The target is a DUF4360 domain-containing protein from Pseudomonadota. Its binding site is a stretch of strands and adjoining loops, where threonines and hydrophobic side chains lie among several aspartates.

Target sequence: MKTLSTIIAAATLALVANTAAAAPSNNSVYFQDPAIAGSGCPGGTTDYAITPDGQTLTILFDSYVADPGNLSCNIAIPVHVPNGFQVSLMTADYRGFVQGRAELRRSYFFAGSTGPSLVTPMSSASGKDYTQRDNLLTMSESFARCGQDVNLRINSRIRTRTNSSSISVDSLDLNNGMIFHLKYKRCNS

The starting design is a 66-residue minibinder with three helices: RRPRLSLEAFRRISEELYRQVDLGVLTDFAEVERVASEYVSDPEVLRRAVDLFYSLWGGYGAERER

None of these binders has been made or tested, so all structures and outcomes are predictions. Each variant is built from and compared with the best design so far, called the parent.

## Variant 1: positions 2 and 22

R2M + D22L comes out far behind in the prediction. In the parent, Arg2 on the binder's N-terminal loop lies against target Phe97 and forms salt bridges with Asp129 and Asp170, while Asp22 in helix 1 touches target Ala21. The variant cannot be placed reliably. Methionine has no charge to offer the aspartates, a plausible cause, though D22L may contribute.

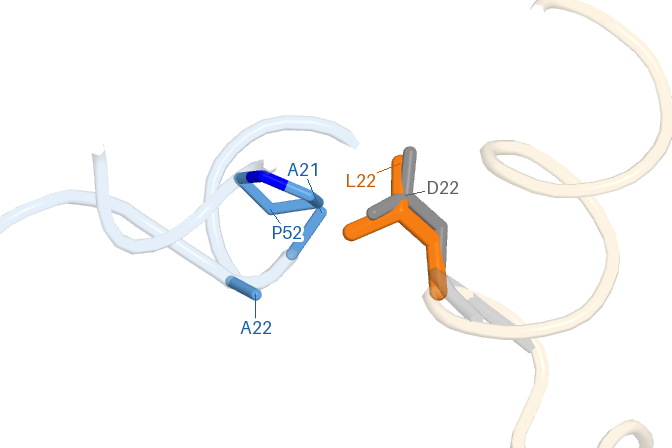
D22L laid onto the parent's pose near target Ala21, Ala22 and Pro52, with the old side chain gray, the new one orange and target residues blue. Only one of the repeated predictions is pictured each time, with dashes for its possible hydrogen bonds; a bond that most other predictions lack is treated as absent in the text.

## Variant 2: the phenylalanine in helix 1

F10N is predicted to be very damaging. The binder's Phe10 spans neighboring target strands, contacting Asp47, Tyr48, Ala49, Thr58 and Leu60. With asparagine there, no convincing complex emerges, probably because a small polar amide cannot cover the surface that the ring does.

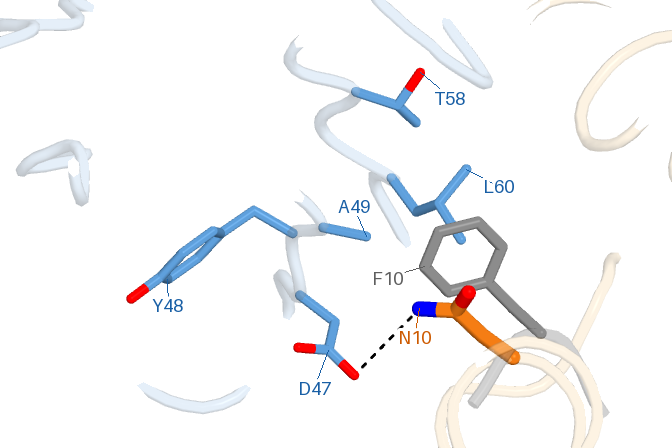
F10N with target Asp47, Tyr48, Ala49, Thr58 and Leu60.

## Variant 3: an isomer in helix 3

L56I is a predicted gain and is carried forward. The binder's Ile56 meets target Thr56 and Thr58, just as leucine did, and elsewhere the binder's Asp22 loses its contact with target Ala21. Moving the side chain's branch closer to the backbone may improve the fit, but the contacts alone do not explain the gain.

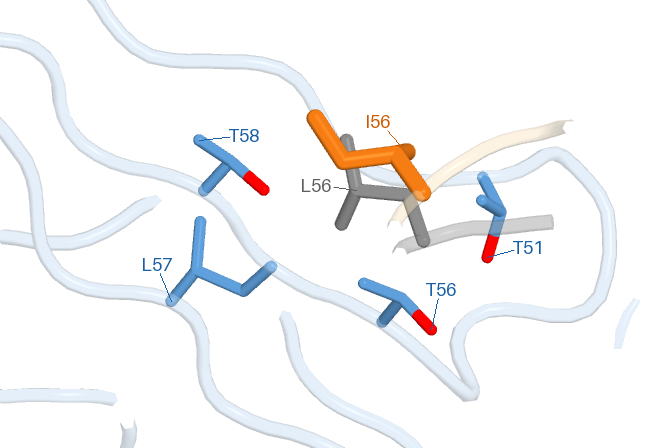
L56I with target Thr51, Thr56, Leu57 and Thr58.

## Variant 4: an amide at position 7

L7Q brings a large predicted loss. Leu7, in binder helix 1, nestles against target Thr45, Thr46, Leu60 and Asp62. Glutamine makes hydrogen bonds to Asp62 and the Gly44 backbone and reaches Asp47, but leaves Thr45 and Leu60. The new polar contacts apparently cannot repay the loss of hydrophobic packing.

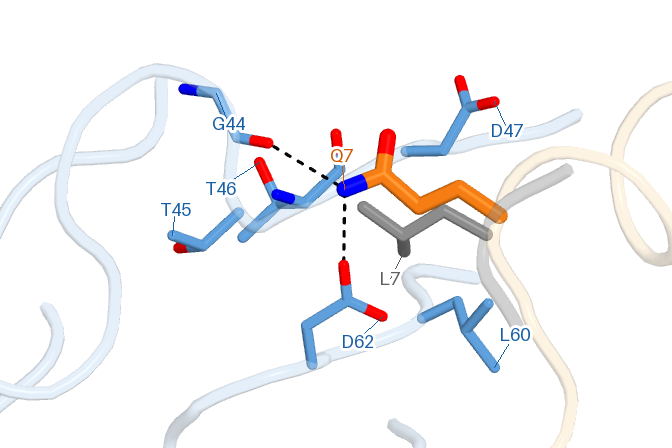
L7Q with target Gly44, Thr45, Thr46, Asp47, Leu60 and Asp62.

## Variant 5: the N-terminus and the end of helix 1

R2K + Y18F + L23I + G24D falls far behind in the prediction, and its placement is uncertain. Lysine keeps the charge of the binder's Arg2 but lacks the broad guanidinium group that serves target Phe97, Asp129 and Asp170. Phenylalanine removes the hydroxyl from binder Tyr18, which rests on target Pro52. Binder Leu23 and Gly24 have no lasting target contacts, although replacing a loop glycine could strain the fold. No single change can be blamed.

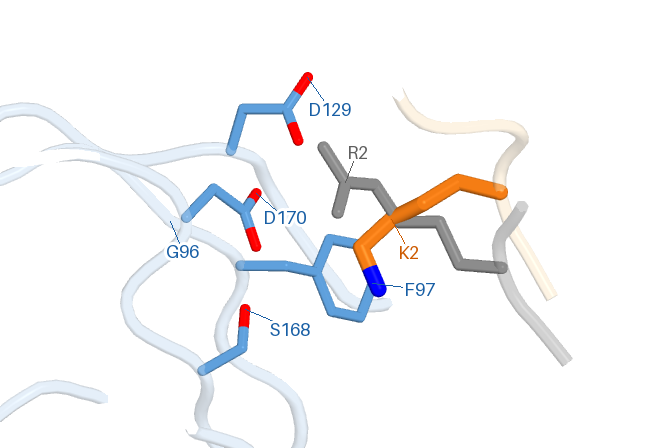
R2K with target Gly96, Phe97, Asp129, Ser168 and Asp170.

## Variant 6: two tyrosines

Y18Q + Y60F is predicted to be very harmful. The binder's Gln18 still touches target Pro52. In the binder's C-terminal loop, Tyr60 contacts target Ala22 in this parent, whereas Phe60 lies against Thr51, Pro52 and Asp53. The whole binder also shifts on the target, and this pair alone cannot tell us which change is responsible.

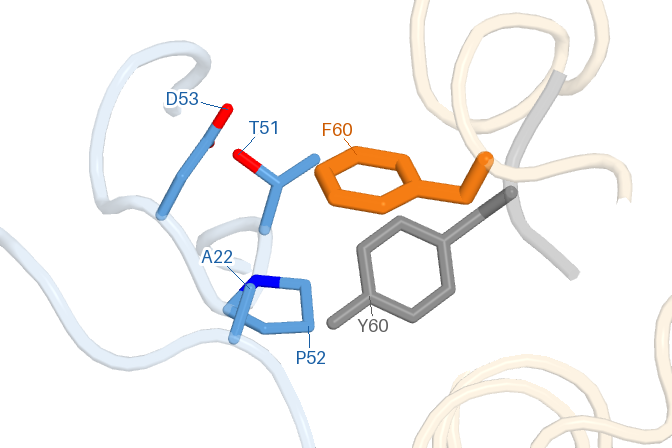
Y60F with target Ala22, Thr51, Pro52 and Asp53.

## Variant 7: positions 8, 20, 60 and 65

E8R + Q20L + Y60F + E65R comes out ahead in the prediction and becomes the parent. Binder position 60 again trades target Ala22 for Thr51, Pro52 and Asp53, where a phenyl ring can make nonpolar contact with the proline. The other changed positions have no persistent target contact before or after, though swapping glutamates for arginines could suit this acidic site from a distance. The credit belongs to the set.

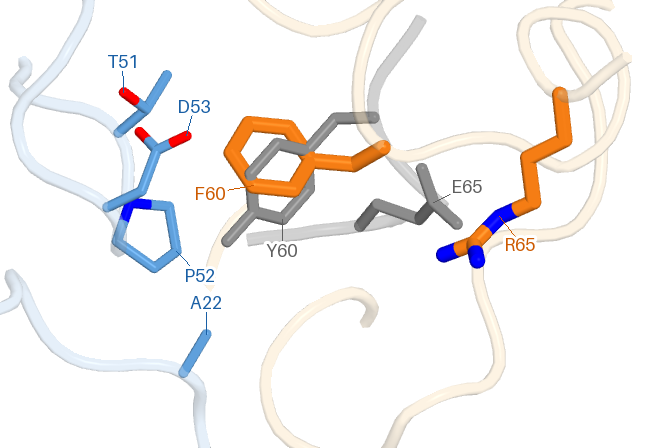
Y60F and E65R with target Ala22, Thr51, Pro52 and Asp53.

## Variant 8: helices 1 and 2

For Y18Q + E33R, the predicted loss is large. The binder's Gln18 keeps tyrosine's contact with target Pro52, but binder Trp57 loses its contact with target Thr51. Position 33, in binder helix 2, stays clear of the target with either side chain, so any effect of its charge reversal is presumably indirect.

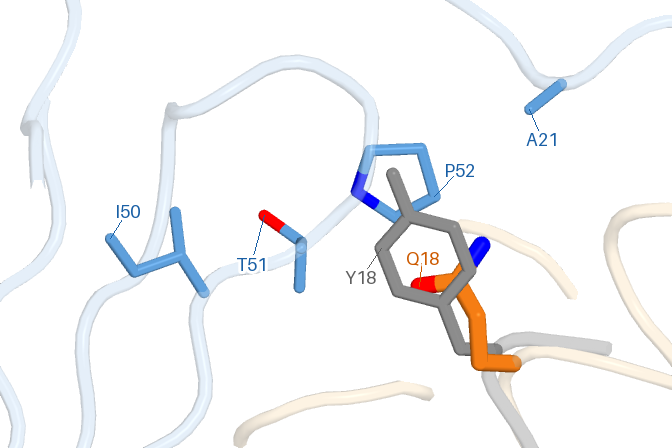
Y18Q with target Ala21, Ile50, Thr51 and Pro52.

## Variant 9: position 18 alone

By itself, Y18Q comes out behind in the prediction, though less severely. Glutamine still reaches target Pro52, and binder Arg4 even gains a hydrogen bond to the backbone of target Phe61. A flat aromatic ring probably makes a better partner for proline than a flexible amide does. The comparison also suggests that E33R added to the previous loss.

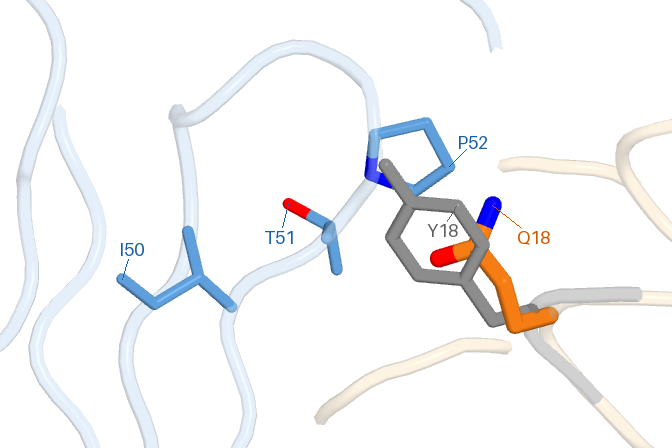
Y18Q with target Ile50, Thr51 and Pro52.

## Variant 10: helices 1 and 3

R11H + Y18W + V21N + L52P is predicted to be highly damaging, and yields no dependable binding mode. Histidine likely gives up the salt bridge from binder Arg11 to target Asp47. Binder Tyr18 and Val21, both against target Pro52, become bulkier and more polar, respectively. Binder Leu52 only grazes the target around Thr58 and Leu60, but proline could disrupt helix 3. Any of these might contribute.

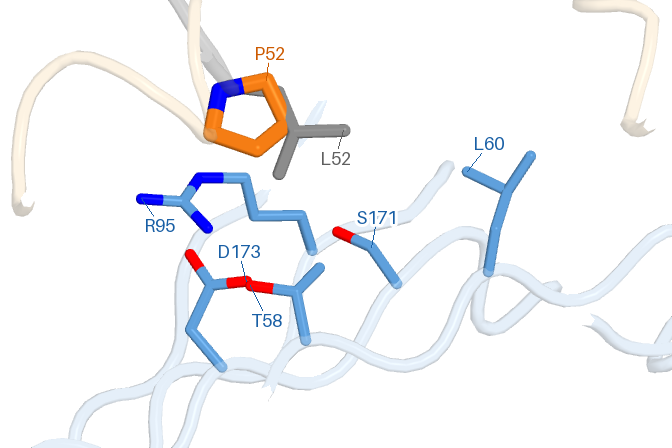
L52P laid onto the parent's pose near target Thr58, Leu60, Arg95, Ser171 and Asp173.

## Variant 11: positions 4 and 56

R4H + I56N is predicted to be advantageous, and both changes are kept. The binder's Asn56 stays against target Thr56 and hydrogen-bonds to Thr58 and Asp173, which isoleucine's side chain cannot do.

In the N-terminal loop, His4 gives up arginine's salt bridge to target Asp170 and only brushes Phe61 and Asp62. Binder Arg1 takes over that bridge, also touching target Val65 and hydrogen-bonding to the Asp62 backbone. Either rearrangement could account for the gain.

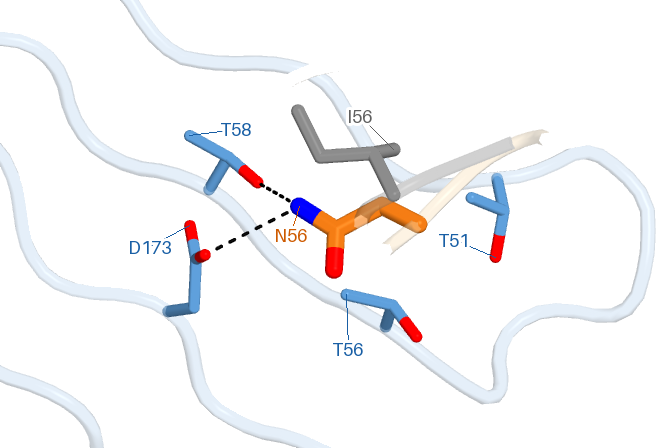
I56N with target Thr51, Thr56, Thr58 and Asp173.

## Variant 12: positions 5, 10, 14 and 52

The prediction puts L5V + F10K + S14D + L52A far behind, with no trustworthy docking. The binder's Leu5 and Leu52, which touch target Leu60 and Thr58 respectively, both shrink. Lysine replaces the Phe10 ring over those same residues, and aspartate puts a charge where binder Ser14 skims target Ala49. Given F10N, losing the ring may be enough, but these changes are not separated.

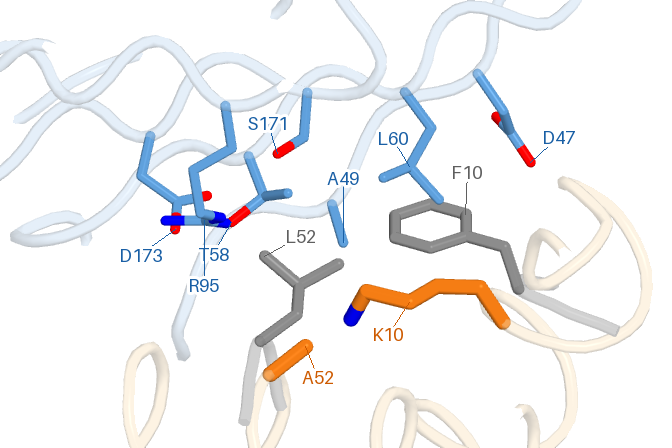
F10K and L52A with target Asp47, Ala49, Thr58, Leu60, Arg95, Ser171 and Asp173.

## Variant 13: two glutamines

L7Q + Y18Q is another large predicted loss. The binder's Gln7 again hydrogen-bonds to target Gly44 and Asp62 while leaving Leu60. Gln18 only just reaches target Pro52 and lacks the hydrogen bond that Tyr18 makes to the Ile50 backbone in this parent. The binder shifts, and its Arg1 loses target Val65 and Asp170. Both changes were also unfavorable alone.

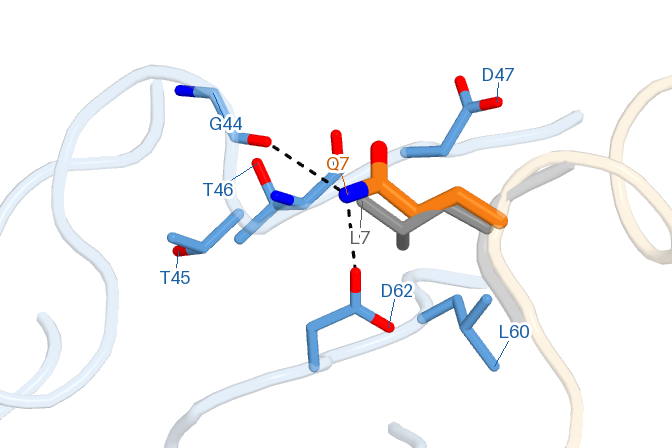
L7Q with target Gly44, Thr45, Thr46, Asp47, Leu60 and Asp62.

## Variant 14: the arginine in helix 1

On its own, R11L is predicted to be severely harmful. The parent's Arg11 forms a salt bridge with target Asp47 and a hydrogen bond to the Tyr48 backbone. Leucine's side chain can do neither, which likely explains why the binder finds no clear position on the target.

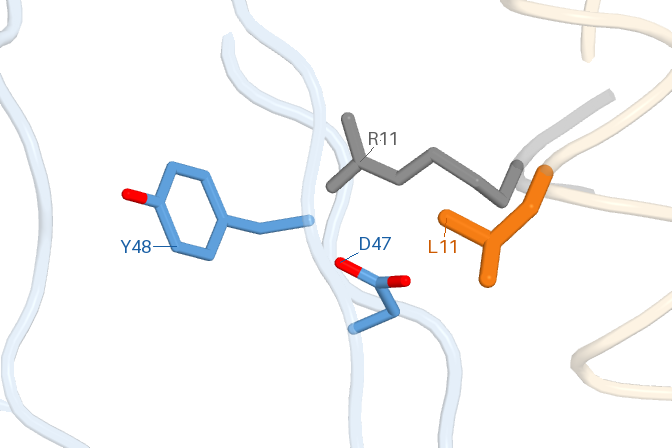
R11L with target Asp47 and Tyr48.

## Variant 15: two asparagines

L7N + R11N ends up far behind in the prediction, with no reliable model of the complex. Asparagine is a poor hydrophobic substitute for binder Leu7 beside target Leu60, and is shorter than Arg11, with no charge for target Asp47. Both readings fit the single changes tried at these positions.

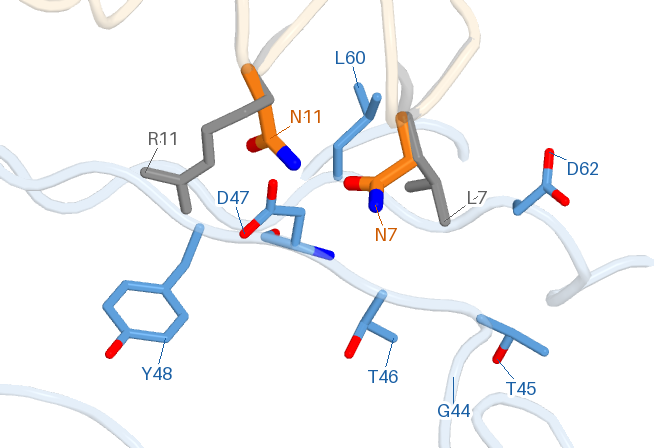
L7N and R11N laid onto the parent's pose near target Gly44, Thr45, Thr46, Asp47, Tyr48, Leu60 and Asp62.

## The overall best design

Variant 11 is the best design, far ahead of the start in the prediction and with a confidently modelled interface. It carries R4H + E8R + Q20L + L56N + Y60F + E65R, with position 56 having passed through isoleucine.

Final sequence: RRPHLSLRAFRRISEELYRLVDLGVLTDFAEVERVASEYVSDPEVLRRAVDLFYSNWGGFGAERRR

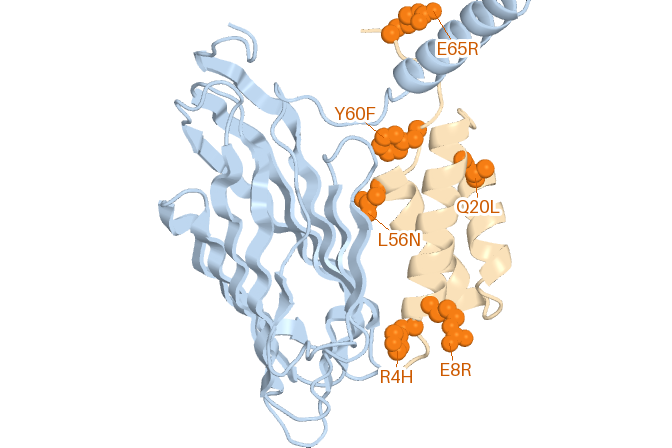
The final complex, with the target pale blue, the binder pale orange and side chains that differ from the start as orange spheres.

## What this target wants

The predictions favor a hydrophobic center on binder helix 1, with Leu7 and the Phe10 ring covering the area around target Leu60, flanked by binder Leu5 and Leu52. They also favor Tyr18 against target Pro52, where binder Val21, Trp57 and Phe60 gather too.

Around that center, the favored design answers aspartates with arginines. Binder Arg11, for target Asp47, has the most direct support. Arg1 and Arg2 meet target Asp170, and Arg2, Arg47 and Arg48 meet target Asp129, though none of these was changed alone. Binder position 56 is more flexible, accepting isoleucine or, alongside R4H, an asparagine that hydrogen-bonds to target Thr58 and Asp173.

The predictions argue against polar replacements at binder positions 7 and 10, glutamine at 18 and removing the charge at 11. At this site, a new hydrogen bond looks worthwhile only when the hydrophobic center stays intact.